# An antibody against a DUF3006 protein, mutation by mutation

Start with a tryptophan, set in a helix with an arginine next door. It belongs to our target, a DUF3006 domain-containing protein from Halobacteriales, and our binder is an antibody Fv. Every structure here is modeled, and every effect on binding is an estimate that no experiment has checked.

The target: MTADGSNVADGRYTAVLDRFETTDGGEELAVLLLESGDEVVAERAIPTWRLPENARRQDAVLELALRNGYVVSMTYDPETTERRTEEAQSRFDRLAERPGEESGDGNGKS

The starting antibody: VH: QVQLKQSGPGLVQPSQSLSITCTVSGFSSKDYEDHWVRQSPGKGLEWLGVIYSGGSKKYNTPFTSRLSINKDNSKSQVFFKMNSLQSNDTAIYYCARLVYSEEEDIWYWGQGTLVTVSA VL: DILLTQSPVILSVSPGERVSFSCRASQSVIMEFHWYQQRTNGSPRLLIKYATILESGIPSRFSGSGSGTDFTLSINSVESEDIADYYCQQGYKKPLTFGAGTKLELK

Predicted complex (target, then binder):
Amino acid sequence: MTADGSNVADGRYTAVLDRFETTDGGEELAVLLLESGDEVVAERAIPTWRLPENARRQDAVLELALRNGYVVSMTYDPETTERRTEEAQSRFDRLAERPGEESGDGNGKS
Amino acid sequence: QVQLKQSGPGLVQPSQSLSITCTVSGFSSKDYEDHWVRQSPGKGLEWLGVIYSGGSKKYNTPFTSRLSINKDNSKSQVFFKMNSLQSNDTAIYYCARLVYSEEEDIWYWGQGTLVTVSA
Amino acid sequence: DILLTQSPVILSVSPGERVSFSCRASQSVIMEFHWYQQRTNGSPRLLIKYATILESGIPSRFSGSGSGTDFTLSINSVESEDIADYYCQQGYKKPLTFGAGTKLELK
Repeated sequence: MTADGSNVADGRYTAVLDRFETTDGGEELAVLLLESGDEVVAERAIPTWRLPENARRQDAVLELALRNGYVVSMTYDPETTERRTEEAQSRFDRLAERPGEESGDGNGKS
Repeated sequence: QVQLKQSGPGLVQPSQSLSITCTVSGFSSKDYEDHWVRQSPGKGLEWLGVIYSGGSKKYNTPFTSRLSINKDNSKSQVFFKMNSLQSNDTAIYYCARLVYSEEEDIWYWGQGTLVTVSA
Repeated sequence: DILLTQSPVILSVSPGERVSFSCRASQSVIMEFHWYQQRTNGSPRLLIKYATILESGIPSRFSGSGSGTDFTLSINSVESEDIADYYCQQGYKKPLTFGAGTKLELK
């Protein structure tokens, strides 16, 4: 049956590409966070090359379908992706008093 | 219904080039990939490469120097070309289209093209 | 490249029997695993996708199980139309690779 890492029902979900991981064999996986309402309810890892080509980036928003606990389809949502990116940038700009950081020292400031 | 129809020559002389055209009919989404697979007595089923709807490509490493996949969107055609054929390239060559959809992704296969490279 | 090892090479069964096809991957492919049928003179026909999901239009007597490295295709009551070669395929890592196949024949 389905792998037991998350007990979520089959159906459609909004998902966010959270990160990429590289296996010991050099294969790149995309880690998708499945959302229900305002909460992350599950995590799924799939090979990056299985994603639609234009969705292979961090914070991409997708609509996906789950069957037997596994991802069987994905559709990239560029409009929501742009909206969420703009909202996150605006939040960061309000917290930061100076634009951008120079290389080297920038990583230590938060 | 999406259908893939293949054309191209059946008999090829050693060191010549192979060309196969895959014509796709029926309605499909803008999100798809066209793959090529061959089936030979020596190596069975073998993935050769892919062309994406936007035109980018990836080939299986042993074939990179002699394989070229192209397409013509206005004619709904995908072109497979392989140079420098030898007798161990005798195989049935297939095109296959992966179509992304909201419910699930769907594969469609061509009928295959038998290619014989005379010894 | 990920090697898929199918066993046995040939399955001989009587009509109505249950049959199972085995495929082992040389490394985990998670659920990126598929089963195909190929009848004489036919193209490969997808039966099972993502290890367990029956493709639309495939009879319910077909089922798939497994994850990671060990996968099984089952037919719960073999019919004469099921005489064919059966192949496993992984989609986890490029190049995509196939098993060598198992031939199903009737006794």

We number each chain sequentially, without an antibody scheme. That tryptophan is target Trp49, and CDR-L3 lies against it. Target Arg50 meets light-chain Glu32 and Tyr50, while CDR-H2 reaches target Glu53 and CDR-H3 follows the strand around target Ser73.

## 1. Light-chain I53E

Scoring I53E suggests unchanged predicted binding. In CDR-L2, isoleucine touches target Arg67 and Asn68. Glutamate leaves Asn68 and forms a salt bridge with Arg67, but heavy-chain Glu104 loses its own, so the two may cancel. The starting antibody remains our working design.

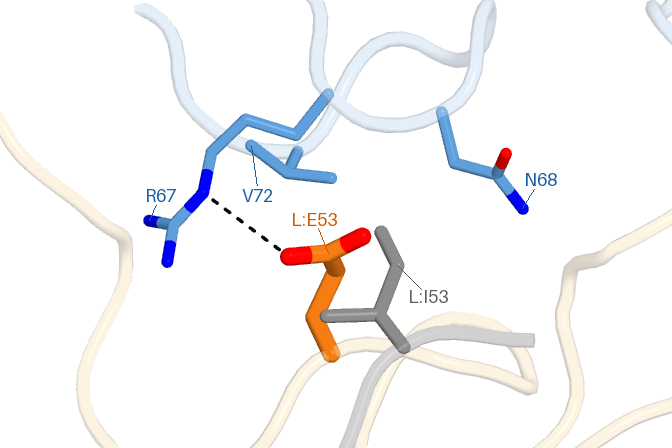
Light-chain I53E, old side chain gray and new orange, with target Arg67, Asn68 and Val72 in blue. The close-ups each come from a single predicted structure, whose polar contacts are dashed; the discussion ignores those that don't recur across predictions.

## 2. Light-chain G91V

Against the target, the G91V variant is predicted to match the working design. This CDR-L3 glycine hydrogen-bonds to target Trp49 through its backbone. Valine trades that bond for packing, apparently an even exchange, and we keep glycine.

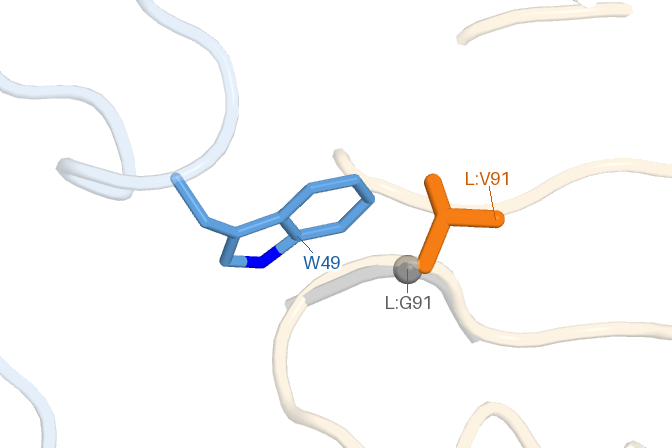
Light-chain G91V with target Trp49.

## 3. Light-chain Y92D

If Y92D is tested, we expect it to fall far behind. This CDR-L3 tyrosine rests on target Glu27, Leu29 and Pro47, and its backbone bonds to Trp49. With aspartate, the antibody cannot be placed reliably, so repulsion from Glu27 is only a guess.

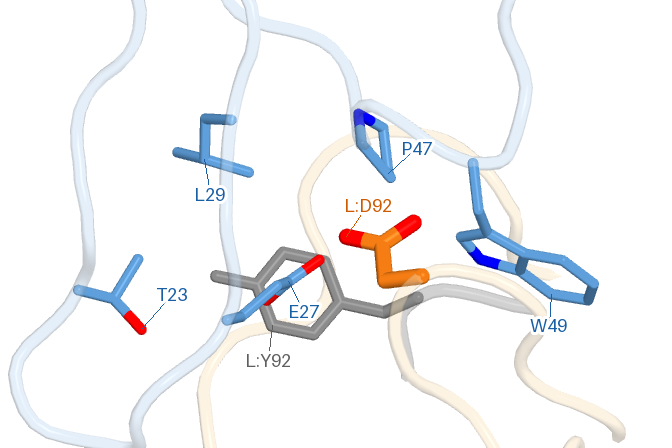
Light-chain Y92D with target Glu27, Leu29, Pro47 and Trp49.

## 4. Light-chain K94L

Modeling K94L suggests better binding. Both side chains reach from CDR-L3 to target Trp49, but uncharged leucine probably suits the ring better. Elsewhere, CDR-H3 gains contacts with target Arg50 and Ser73, while light-chain Tyr92 loses those with target Pro47 and Trp49. We carry K94L forward.

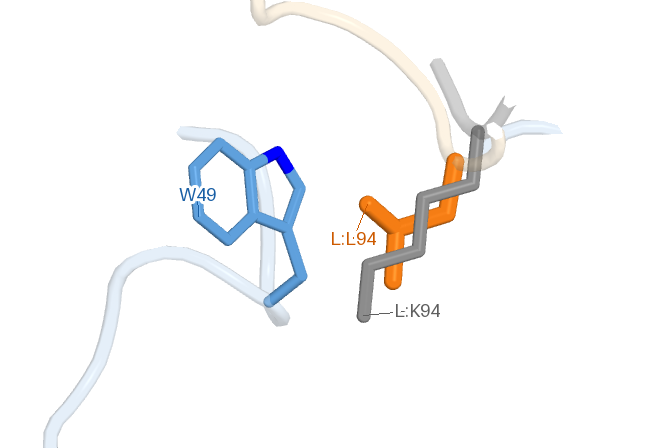
Light-chain K94L beside target Trp49.

## 5. Heavy-chain E102S

The E102S variant performs on par with the working design in the model. This CDR-H3 position gives up a salt bridge to target Arg12, touches Glu63 and keeps its backbone bond to Ser73. Heavy-chain Glu103 takes over the bridge, perhaps compensating. Glutamate stays.

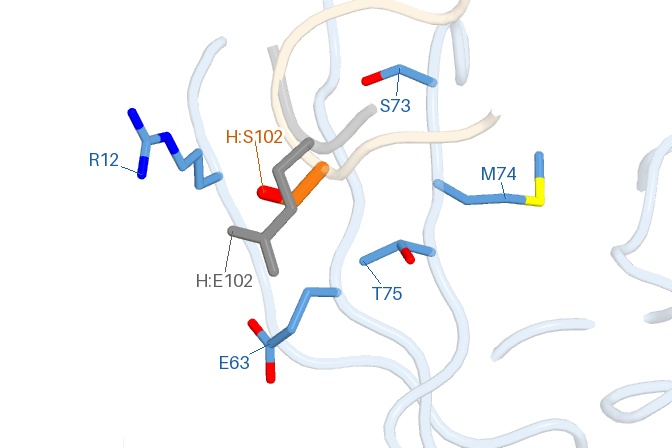
Heavy-chain E102S with target Arg12, Glu63 and Ser73.

## 6. Heavy-chain S101D

Put S101D to the test, and we expect a tie. Serine's backbone bonds to target Ser73, whereas aspartate only grazes that strand. This CDR-H3 bond seems dispensable, but with nothing gained we retain serine.

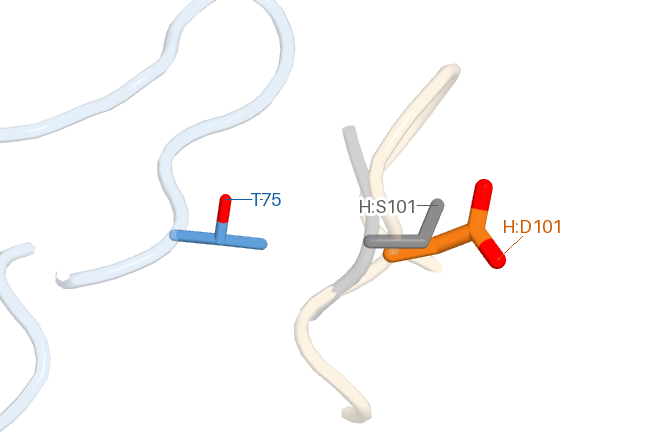
Heavy-chain S101D near target Thr75.

## 7. Light-chain L96I

Scoring L96I points to poorer predicted binding. Both isomers sit in CDR-L3 against target Trp49, and the only contact lost is between light-chain Ile53 and target Asn68. That explains little, though isoleucine's earlier branch may fit the ring less well. Leucine stays.

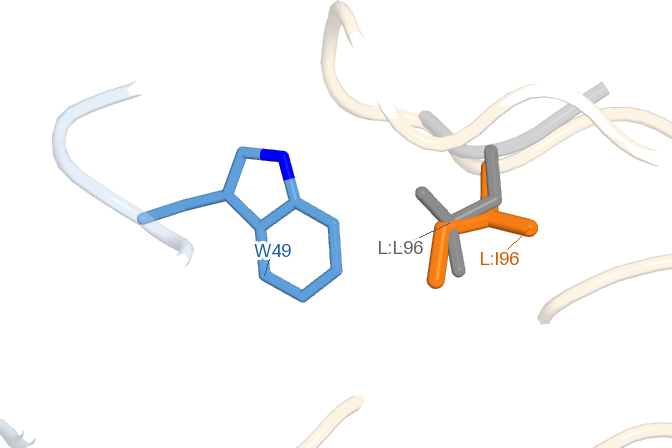
Light-chain L96I beside target Trp49.

## 8. Light-chain Y92V

Against the target, Y92V is predicted to do about as well as the working design. Valine still touches target Glu27 but misses Leu29, and nearby contacts shift both ways. The aromatic ring appears optional, although we leave it in place.

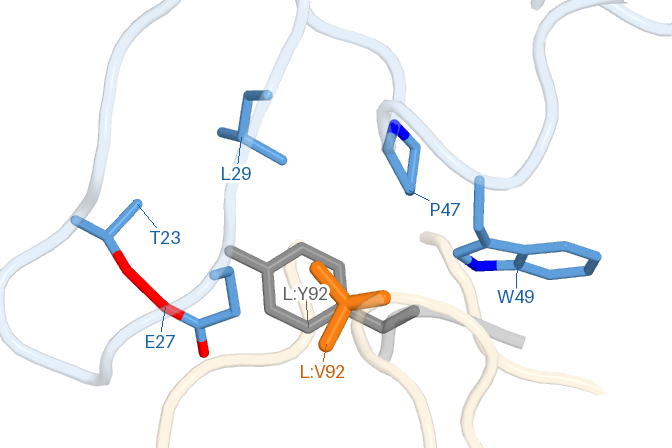
Light-chain Y92V with target Glu27, Leu29 and Pro47.

## 9. Light-chain G91F

If G91F is tested, it is expected to trail by a wide margin. Glycine's backbone bonds to target Trp49; phenylalanine yields no trustworthy arrangement of the complex. Perhaps a space that admits valine cannot take a ring. We set it aside.

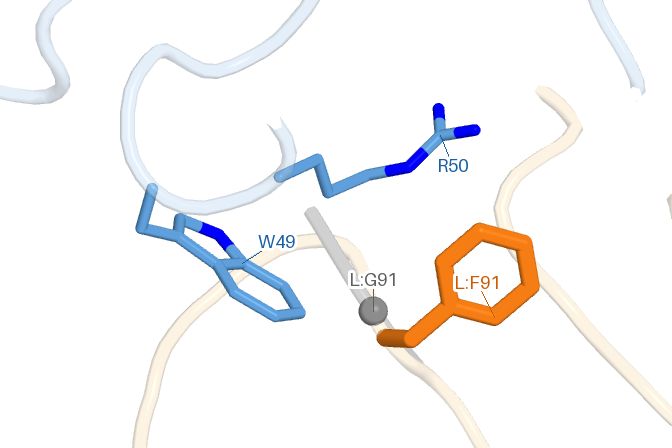
Light-chain G91F with target Trp49 and Arg50.

## 10. Heavy-chain G54L

Modeling G54L suggests stronger binding. This CDR-H2 glycine has no lasting contact, whereas leucine lies against target Glu53 and Asn54 and bonds to Glu53 through its backbone. Heavy-chain Glu33 and His35 also settle onto target Trp49, so the benefit may extend beyond one loop. G54L joins the working design.

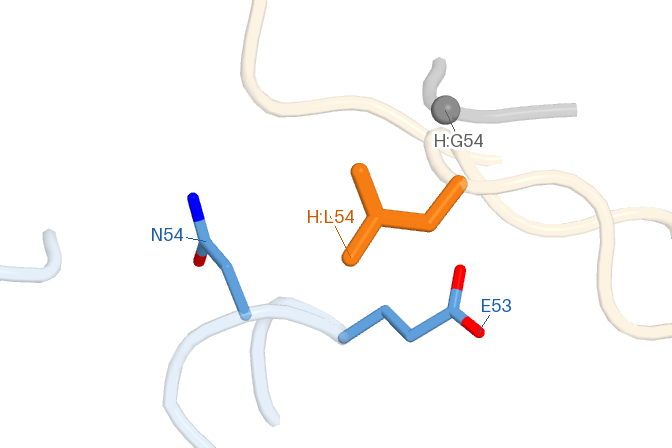
Heavy-chain G54L with target Glu53 and Asn54.

## 11. Heavy-chain Y100V

The Y100V variant is computed to perform about the same. This CDR-H3 tyrosine covers target Arg50, Leu51 and Pro52 and makes two bonds to their backbone; valine hardly reaches the target. New CDR-H2 bonds to target Trp49 and Glu53 may offset the loss. We keep tyrosine.

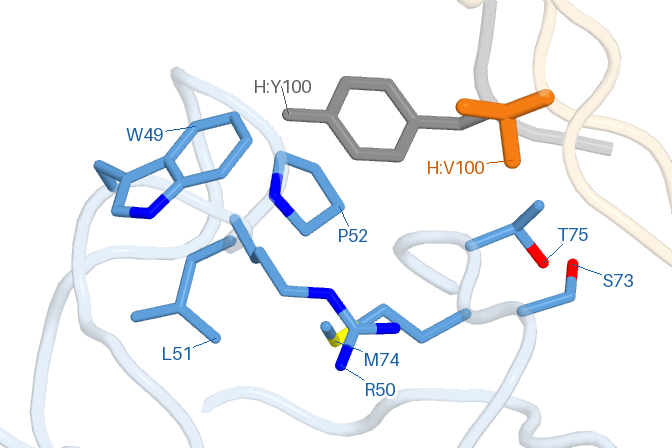
Heavy-chain Y100V with target Trp49 through Pro52 and Ser73 through Thr75.

## 12. Light-chain G91F

Test G91F in the current working design, and the prediction puts it far behind. Again, glycine's bond to target Trp49 gives way to a complex too uncertain to interpret. Crowding remains plausible, and glycine stays.

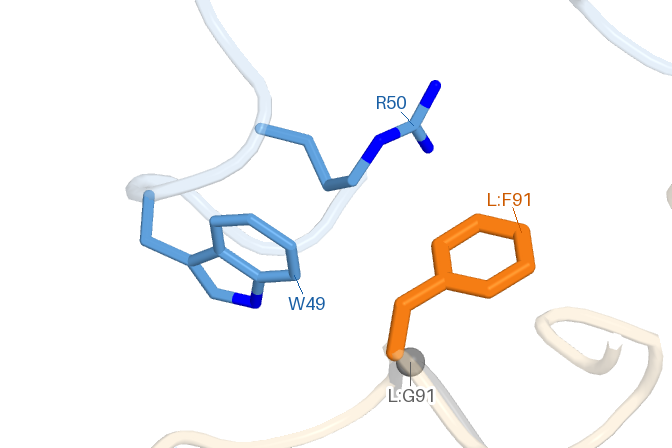
Light-chain G91F near target Trp49 and Arg50.

## 13. Heavy-chain E102D

Scoring E102D suggests no real change in predicted binding. Either acid bonds to target Arg12 and Ser73 through its backbone. Recall that serine also ties here, so the main chain probably does the work. We stay with glutamate.

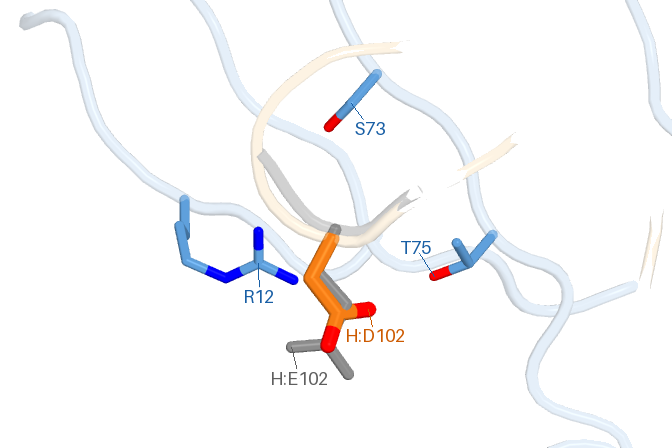
Heavy-chain E102D with target Arg12, Ser73 and Thr75.

## 14. Light-chain Y50W

Against the target, the Y50W variant is predicted to perform far worse. From CDR-L2, tyrosine hydrogen-bonds to target Arg50 and nestles against Arg50, Tyr70 and Val72. Tryptophan retains only Val72. Its larger ring, with no hydroxyl, seems a poor fit, so tyrosine remains.

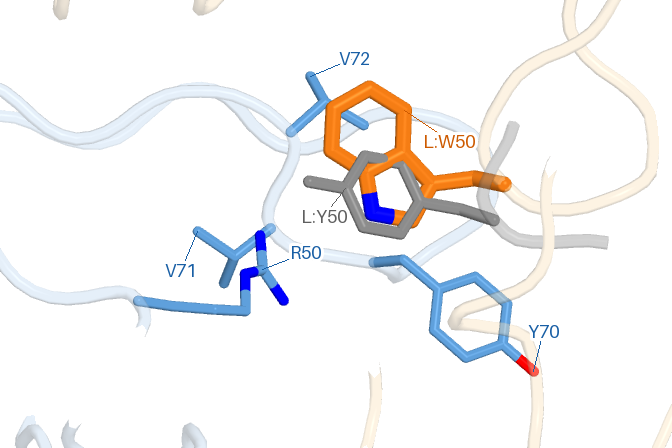
Light-chain Y50W with target Arg50, Tyr70 and Val72.

## 15. Heavy-chain L54D

If L54D is tested, we expect it to come out behind. Aspartate only brushes target Glu53 and Asn54, losing leucine's packing and backbone bond. Heavy-chain Ser56 also loses its bond to target Glu53, consistent with two acids repelling each other. We keep leucine.

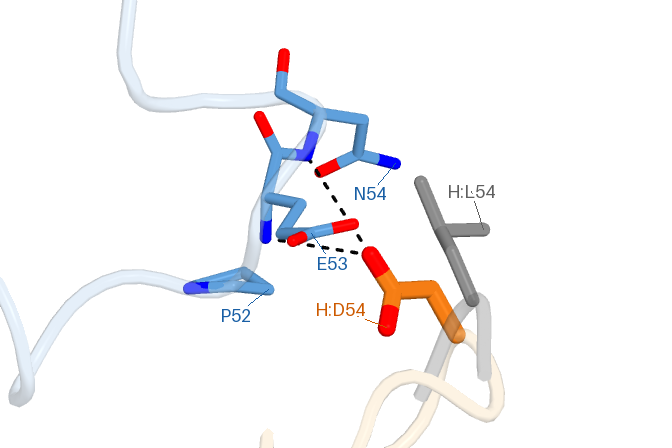
Heavy-chain L54D with target Pro52, Glu53 and Asn54.

## 16. Light-chain G91M

Modeling G91M suggests much poorer binding. Like valine, methionine replaces the backbone bond to target Trp49 with packing, but here heavy-chain Glu33 and His35 lose touch with that ring. The longer side chain may push them away from it. We hold on to glycine.

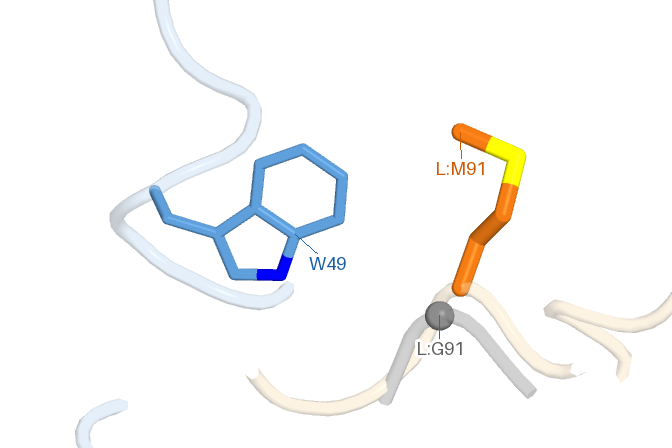
Light-chain G91M beside target Trp49.

## 17. Heavy-chain E33K

The E33K variant is predicted to outperform the working design. In CDR-H1, glutamate touches target Trp49 and forms a salt bridge with Arg56. Lysine forfeits the bridge, keeps the packing and hydrogen-bonds to the Trp49 backbone. Together with new CDR-H2 bonds to target Trp49 and Glu53, that may outweigh the losses. We adopt E33K.

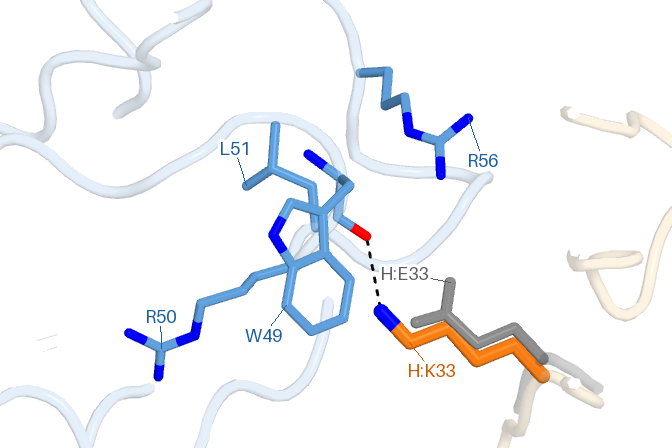
Heavy-chain E33K with target Trp49, Arg50, Leu51 and Arg56.

## 18. Light-chain Y92D

Tested in this working design, Y92D is expected to land far behind. Tyrosine leans on target Glu27, aspartate scarcely meets it, and heavy-chain Lys33 and His35 lose their packing against target Trp49. Since valine is tolerated, charge is a likelier cause than size. Tyrosine stays.

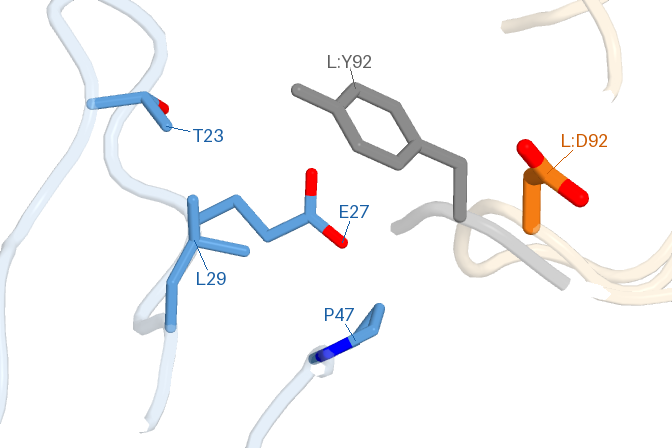
Light-chain Y92D with target Thr23, Glu27, Leu29 and Pro47.

## What this target wants

Our best design combines light-chain K94L with heavy-chain E33K+G54L. Its predicted binding is far better than the starting antibody's, and its interface is modeled with confidence.

Its sequence: VH: QVQLKQSGPGLVQPSQSLSITCTVSGFSSKDYKDHWVRQSPGKGLEWLGVIYSLGSKKYNTPFTSRLSINKDNSKSQVFFKMNSLQSNDTAIYYCARLVYSEEEDIWYWGQGTLVTVSA VL: DILLTQSPVILSVSPGERVSFSCRASQSVIMEFHWYQQRTNGSPRLLIKYATILESGIPSRFSGSGSGTDFTLSINSVESEDIADYYCQQGYKLPLTFGAGTKLELK

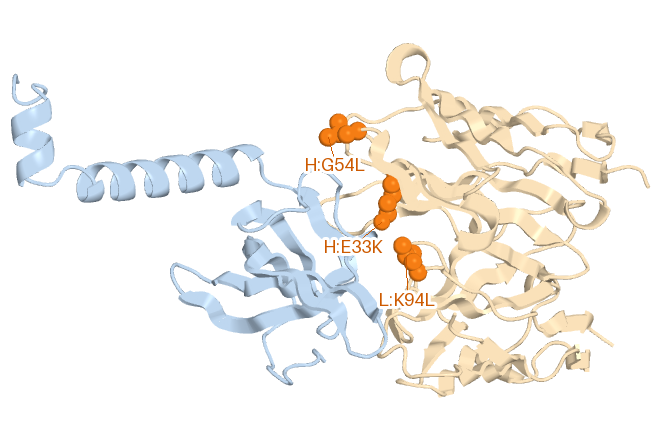
The final complex, target pale blue and antibody pale orange, with the mutated side chains as orange spheres.

So we return to target Trp49. The predictions favor surrounding it with leucines at light-chain 94 and 96, and a lysine at heavy-chain 33 that reaches its backbone. They also favor tyrosine at light-chain 50 against target Arg50, and leucine at heavy-chain 54 against target Glu53. Light-chain 91 does best small, as glycine or valine, and light-chain 92 accepts tyrosine or valine. Heavy-chain 100 through 102 tolerate the mutations tried, without gain.

What the predictions disfavor is phenylalanine or methionine at light-chain 91, tryptophan at light-chain 50 and isoleucine at light-chain 96. They also argue against aspartate at light-chain 92 or heavy-chain 54, where the target already presents an acid of its own.